Side-chain changes in a minibinder against a Herbaspirillum DUF2591 protein

A tryptophan near the end of the chain is the most distinctive residue of the site considered here, on a DUF2591 domain-containing protein from Herbaspirillum. It sits in a helix, and the site also takes in a strand bearing two consecutive phenylalanines. The binder is a helical minibinder of 88 residues. All structures and binding outcomes are computed predictions, not laboratory measurements.

Target sequence: MSTDRELLEMAAKAARVFATKEDFAARGWEWKISDDTDFDATSGTLQGTYIWYGSNGEVGGTDRFDWDPLADDGDAFRLLRQVDYGLLVEDGVVKIMNKLGGCVFFADISGADEMSVIRRAITSAAAAKAWSLP

Starting binder sequence: MSREERFERAREIIEKMMPHESVLGSKGGDLASLLYGIRIGEMASERTKEEAREMLEEGVELAEEEEVLDPEDVEELKDLFDALIEAL

Predicted starting complex, target first:
């Protein structure tokens, strides 16, 4: 439980490292994600808030979301792309690769739920990226 | 030296490599990610330990050749990784 919380919190930091104000502006939205994320021990997810701002700067609305790349394929795939890594599965092993061909994370799949191991490898690689930044 | 102190010292040495992507490519980042994988215990199989040792050796050899790490840093980083891998 505490290991999963640490992974999710660190991976969320990595995802924010690649998001920019330019990305939001290019989408034509005046919204942002709250910097505060909360781990919900009951669901095992990180929870955050989307905040929409009106043209006058007032909050026009909010919405809560759950984020769990350890359990959700979509969250994991988006995370993989946000940290700009690739995925290679061969001979019972998952490797997470950077663009230079380096392997940044490596896990054995043997006998386990393959998708669960892949999601965890993606999340762990993203967390490692955030941990390695000053 | 405690386990956590070893991780922090290894991280400090690897951080010397990070500004030198032009000559080291991704080696600094690769080793930082590897260190984290060792820290969380997810690289415990003999296959992943062997891969870790190979990645370390390649990275520090290039860093020493490019004069990013001095020989003392290289020896210390190897000793730190050896201790951390043996504990897995």
């Amino acid at each position: 439980m505490s290991t999963d919380r640490e992974l999710l919190e660190m991976a969320a930091k990595a995802a924010r490292v690649f998001a920019t104000k330019e990305d939001f502006a290019a989408r034509g939205w005046e919204w942002k994600i709250s910097d505060d994320t909360d781990f919900d021990a009951t669901s095992g997810t990180l929870q955050g808030t989307y905040i929409w701002y009106g043209s006058n700067g007032e909050v026009g609305g909010t919405d809560r979301f759950d984020w769990d790349p350890l359990a959700d394929d979509g969250d994991a795939f988006r995370l993989l792309r946000q940290v700009d890594y690739g995925l290679l599965v061969e001979d019972g092993v998952v490797k997470i690769m950077n663009k230079l061909g380096g392997c940044v994370f490596f896990a054995d799949i043997s006998g386990a739920d393959e998708m669960s191991v892949i999601r965890r490898a993606i999340t762990s690689a993203a967390a490692a990226k955030a941990w390695s930044l000053p | 030296m405690s386990r956590e102190e070893r991780f922090e010292r290894a991280r400090e040495i690897i951080e010397k490599m990070m500004p030198h992507e032009s000559v080291l490519g991704s080696k600094g980042g690769d080793l930082a990610s590897l260190l984290y994988g060792i820290r969380i215990g997810e690289m415990a199989s003999e296959r992943t330990k062997e891969e870790a040792r190979e990645m370390l050796e390649e990275g520090v050899e290039l860093a020493e050749e490019e004069e990013v790490l001095d020989p003392e840093d290289v020896e210390e980083l190897k000793d730190l990784f050896d201790a951390l891998i043996e504990a897995l």

Each candidate is made by changing the running best binder. At first this is the starting design, which the model cannot place on the target with confidence.

The first candidate carries R47K in binder helix 3, where the arginine has no assignable contacts. The predicted binding outcome, with the running best as the point of comparison, is about a wash. Exchanging one positive side chain for another leaves the placement uncertain, and the change is not kept.

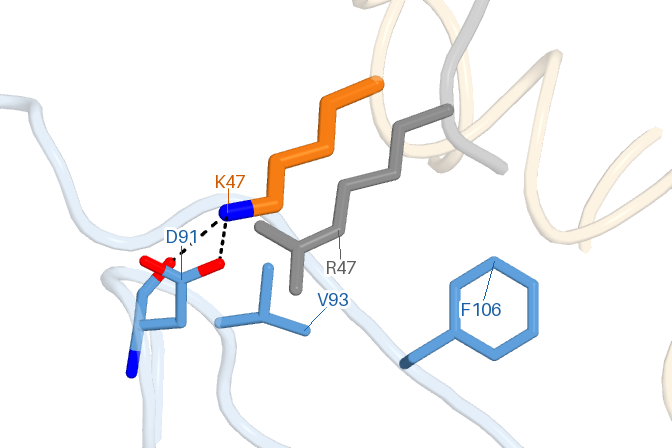
Binder change R47K near target D91, V93 and F106, with the old side chain gray, the new one orange and target residues blue. In every panel, a dashed line is a polar contact in that particular model; only those that persist from model to model count as bonds in the text.

R47F puts an aromatic ring in place of the same arginine. For this variant, predicted affinity relative to the running best falls. No reliable pose emerges, though the contrast with lysine suggests that a flexible, positive side chain suits this position better.

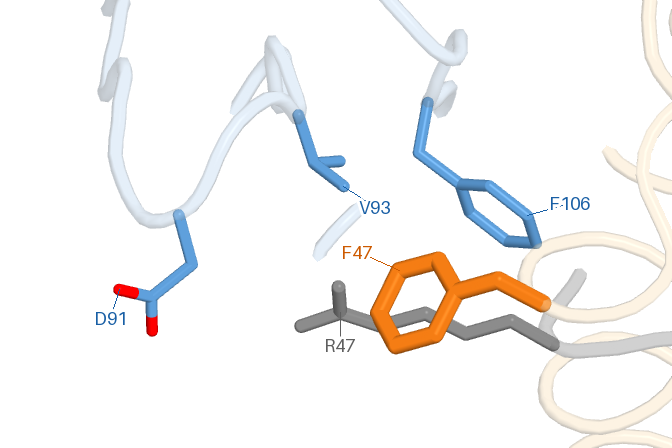
Binder change R47F near target D91, V93 and F106.

The next candidate combines D30V in helix 2 with R47M, replacing two charged residues whose partners are unknown. Per the model, the pair probably lowers affinity for the target. The pose stays unresolved, and the two effects cannot be separated.

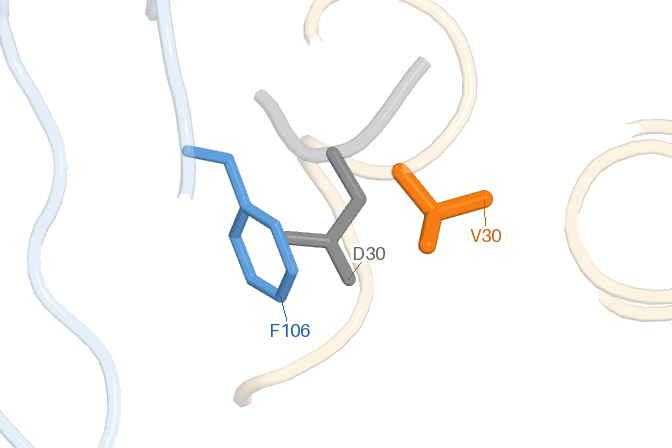
Binder change D30V near target F106, with the old binder laid onto the new pose.

E42W replaces a glutamate, also without defined contacts, in the loop after binder helix 2. Against the target, it is predicted to make for a worse binder. Lost charge or added bulk could be responsible, but there is no dependable structure to decide between them.

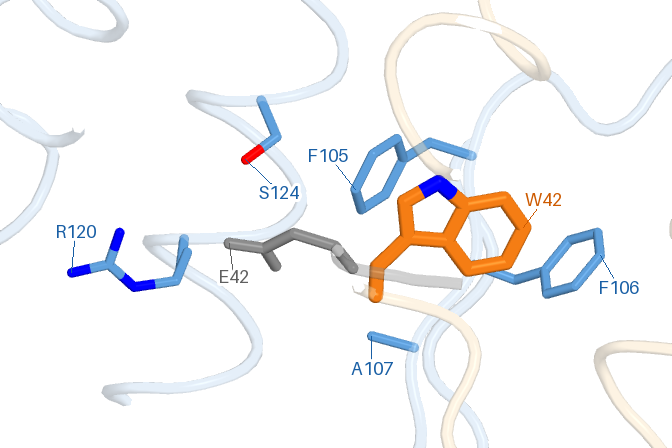
Binder change E42W near target F105, A107 and R120.

R39T shortens a helix 2 arginine that has no established partner. Compared with the running best, the computed outcome is a loss. Threonine, branched close to the backbone, generally suits helices less well, but no contacts are available to explain the result.

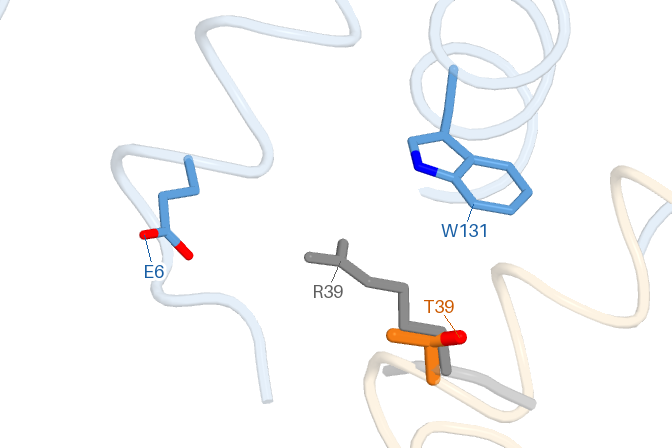
Binder change R39T near target E6 and W131.

S33F in helix 2 is then paired with E42W, with the surroundings of both old residues undefined. Expected affinity for this variant falls. Two added aromatic side chains still do not settle the binder in one place.

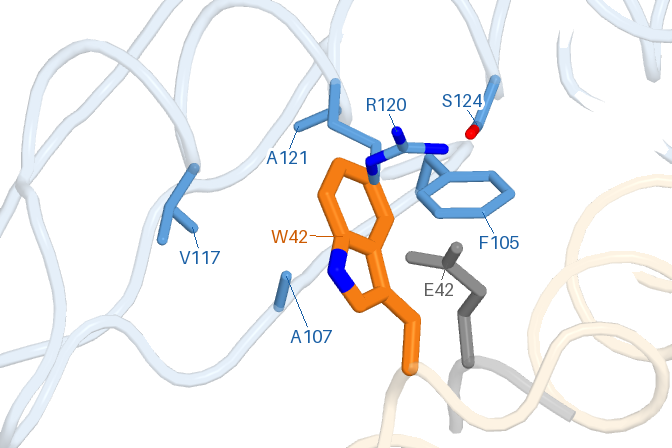
Binder change E42W near target F105, V117 and R120.

Y36F removes a hydroxyl in helix 2 while R47A trims the arginine to a methyl group; neither old residue has known contacts. According to the model, the combination probably lowers affinity. The placement remains doubtful and offers no explanation.

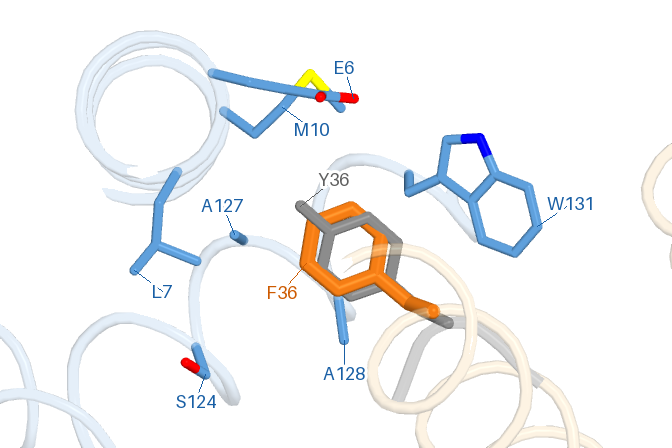
Binder change Y36F near target L7, A127, A128 and W131.

S33T and Y36R alter neighboring turns of helix 2, again with no known partners. Together they are expected to make for a worse binder. This candidate also lacks a trustworthy pose, and the starting design remains the running best.

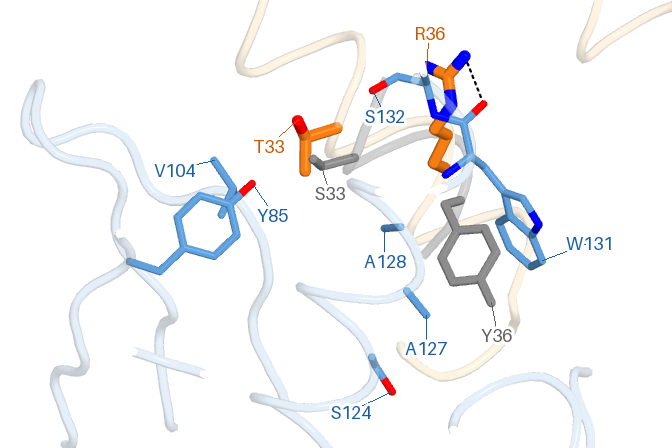
Binder changes Y36R and S33T near target Y85, V104, A128 and W131.

D30E adds one methylene group to the helix 2 aspartate, which has no defined contacts. The predicted outcome against the running best is a large gain, and the change is carried forward. The binder now takes a definite pose, with its E30 resting against target loop residue G102. Glutamate reaches farther than aspartate and favors helices more, so it may both meet that loop and steady helix 2. The modest contact alone hardly explains so large an effect.

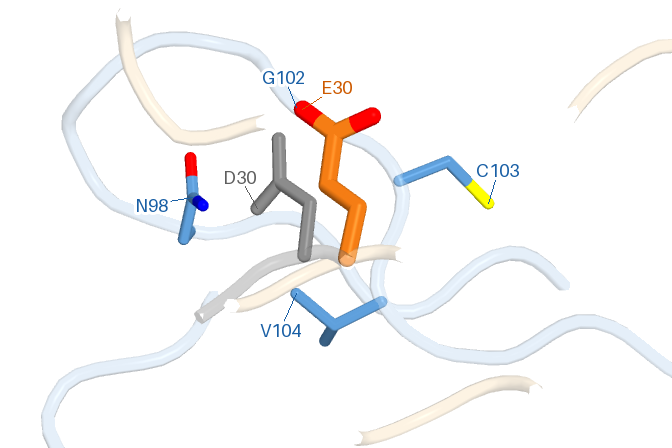
Binder change D30E near target N98, G102, C103 and V104.

E30Q and Y36T replace the glutamate beside target G102 and a tyrosine that lies against target A127, A128 and W131. For this variant, modelled affinity falls sharply. The pose becomes uncertain again. Threonine probably cannot cover the surface that the ring does, although the lost charge at binder position 30 may also matter.

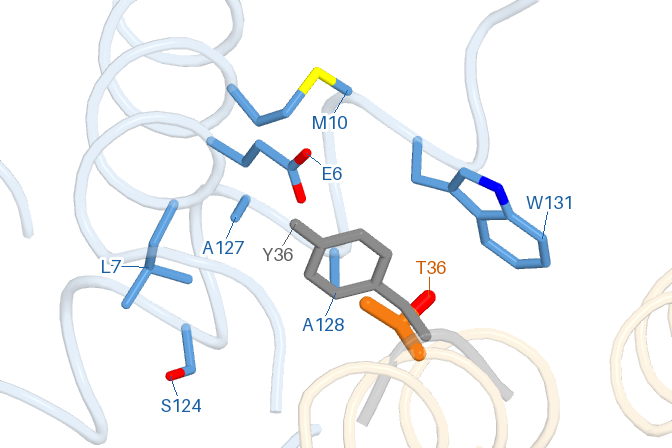
Binder change Y36T near target A127, A128 and W131.

L35F and E42H change a leucine touching target W131 and a glutamate that contacts target F105 and forms a salt bridge with target R120. Per the model, the pair probably lowers affinity a great deal. Binder F35 still meets the tryptophan, H42 touches target F105 and A107, and H42 and S33 hydrogen-bond to the target backbone at F106 and V104, respectively. However, the salt bridge disappears, binder R39 leaves target W131, and binder M43 leaves target F105. These losses plausibly outweigh the new bonds, though neither change is tested alone.

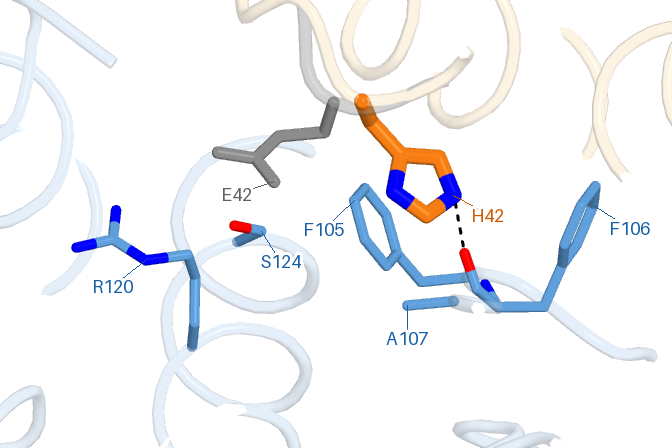
Binder change E42H near target F105, F106, A107 and R120.

R11V in helix 1 and L35K both replace residues that touch target W131, with the arginine also hydrogen-bonding to its backbone. The changes make for a far worse binder in the prediction. No clear pose survives, perhaps because the tryptophan loses a hydrogen-bond partner and a nonpolar neighbor at once.

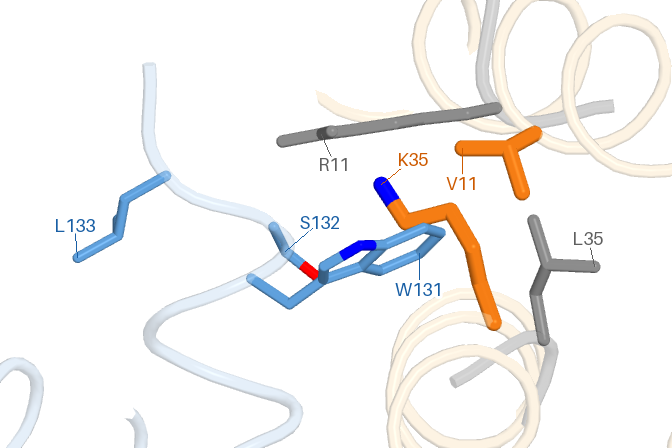
Binder changes R11V and L35K near target W131, S132 and L133, with the variant laid onto the earlier design's pose.

R47K is next combined with E51M in helix 3. The arginine forms a salt bridge with target D108, and the glutamate lies against target F106. Relative to the running best, the predicted outcome is a gain, and both changes are kept. Binder K47 trades the salt bridge for a hydrogen bond to the backbone of target D91 and contact with V93. Binder M51 spans target V93 and F106, and binder T48 settles against target A107 and D108. Methionine likely suits this nonpolar patch better than a carboxylate does. R47K alone made little difference earlier, but in a design without a settled pose, so the credit stays with the pair.

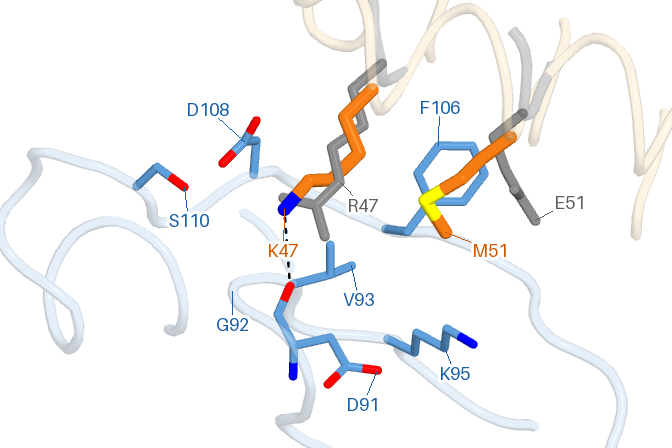
Binder changes R47K and E51M near target D91, V93, F106 and D108.

Y36M replaces the tyrosine, which now nestles among target L7, A127, A128 and W131. For this variant, predicted affinity falls steeply. Methionine retains target A128 and W131 but loses L7 and A127. Small alanines leave room on the target helix, which a broad ring apparently fills better than a thin, flexible chain.

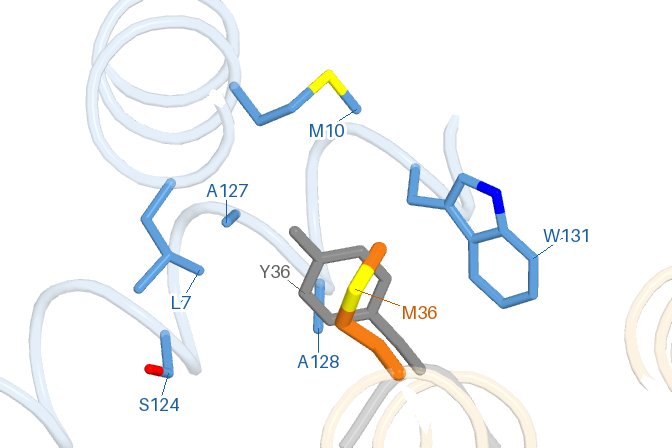
Binder change Y36M near target L7, A127, A128 and W131.

I40M alters a helix 2 isoleucine that only grazes target L7, F105 and S124, while E42D shortens the glutamate that meets target F105 and R120. The model indicates that these changes probably lower affinity. Binder M40 lies against target T3, E6 and L7, and binder D42 keeps both the ring contact and the salt bridge, so the contacts do not explain the decline.

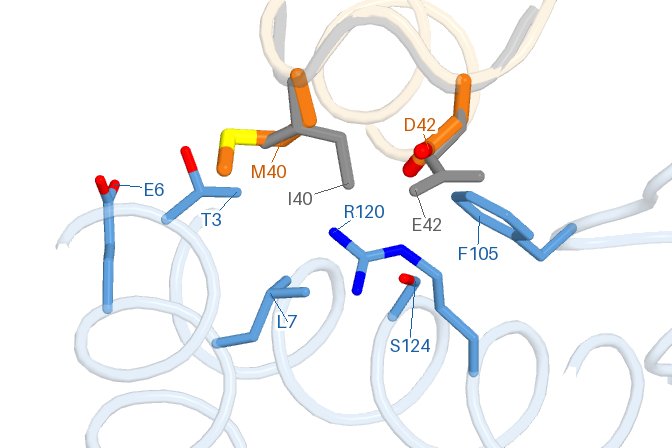
Binder changes E42D and I40M near target T3, E6, L7, F105 and R120.

R11V and K47S replace side chains that hydrogen-bond to the target backbone at W131 and D91 and touch target W131 and V93. The pair is predicted to make for a worse binder. Binder V11 still touches the tryptophan and S47 hydrogen-bonds to target D108, but both backbone bonds and the V93 contact are gone. Shorter reach is a likely cause, at either position or both.

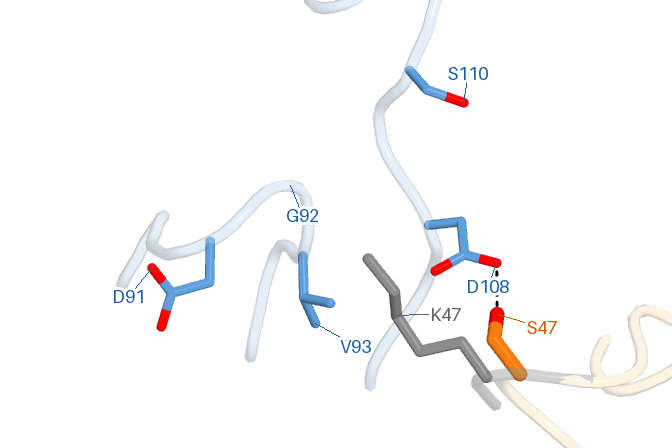
Binder change K47S near target D91, V93 and D108.

Y36K puts a charged chain in place of the ring that contacts target L7, A127, A128 and W131. The computed outcome, set against the running best, is a large loss. Lysine keeps target A128 and W131 and hydrogen-bonds to S132, but gives up L7 and A127. Elsewhere, binder I40, K47 and M55 gain contacts with target S2, D108 and C103, while binder R11 releases target W131 and binder S26 loses its hydrogen bond to target N98. As with methionine, the missing ring is the probable cause, and here the disturbance spreads across the interface.

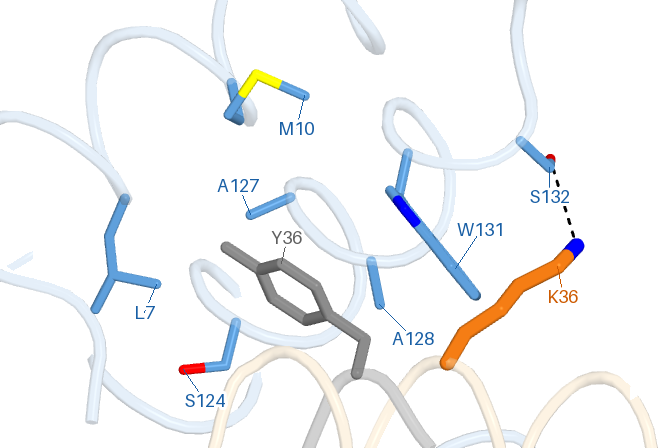
Binder change Y36K near target A128, W131 and S132.

F7I in helix 1 and G29E in helix 2 change two residues that make no consistent contact with the target. For this variant, predicted affinity rises, and both changes are kept. Binder I7 now touches target W131, while binder E29 hydrogen-bonds to target Y85 and N98 and lies against V104. Binder E21 and S26 also meet target L100, and binder S33 hydrogen-bonds to the backbone of target V104. The gain probably comes from bringing idle positions into the interface, although the share of each change is unknown.

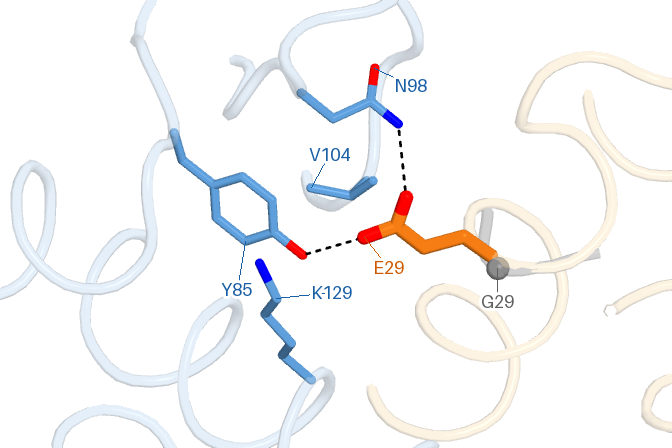
Binder change G29E near target Y85, N98, V104 and K129.

This candidate is the best overall. It carries F7I, G29E, D30E, R47K and E51M, has a confidently modelled interface, and is predicted to bind far better than the starting design.

Final binder sequence: MSREERIERAREIIEKMMPHESVLGSKGEELASLLYGIRIGEMASEKTKEMAREMLEEGVELAEEEEVLDPEDVEELKDLFDALIEAL

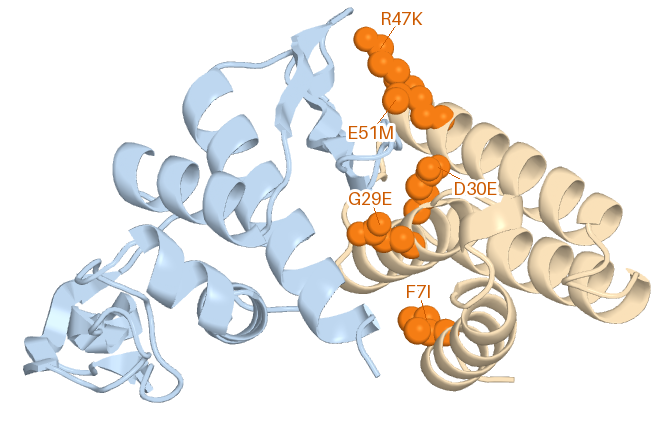
The whole final complex, with the target pale blue, the binder pale orange and the side chains that differ from the start shown as orange spheres.

The predictions favor a binder that surrounds target W131, here with I7, R11, L35, Y36 and R39, the last also forming a salt bridge with target E6. The clearest preferences, each isolated by single changes, are tyrosine at binder position 36, over target A127 and A128, and glutamate rather than aspartate at position 30, beside target G102. Target F106 is covered by nonpolar binder side chains, including L34, M43, M51 and M55. Paired changes give more tentative support to binder I7 and M51, to E29 reaching target Y85 and N98, and to long positive side chains at binder positions 11 and 47 that can reach the target backbone. Glutamate remains preferred at binder position 42, against target F105, although its salt bridge with target R120 is absent from the final model.

The predictions disfavor methionine or lysine at binder position 36, tryptophan at 42, phenylalanine at 47 and threonine at 39, the last three judged only before the pose settles. They also caution against trading established contacts for new ones, since several candidates form fresh hydrogen bonds and are still expected to bind worse.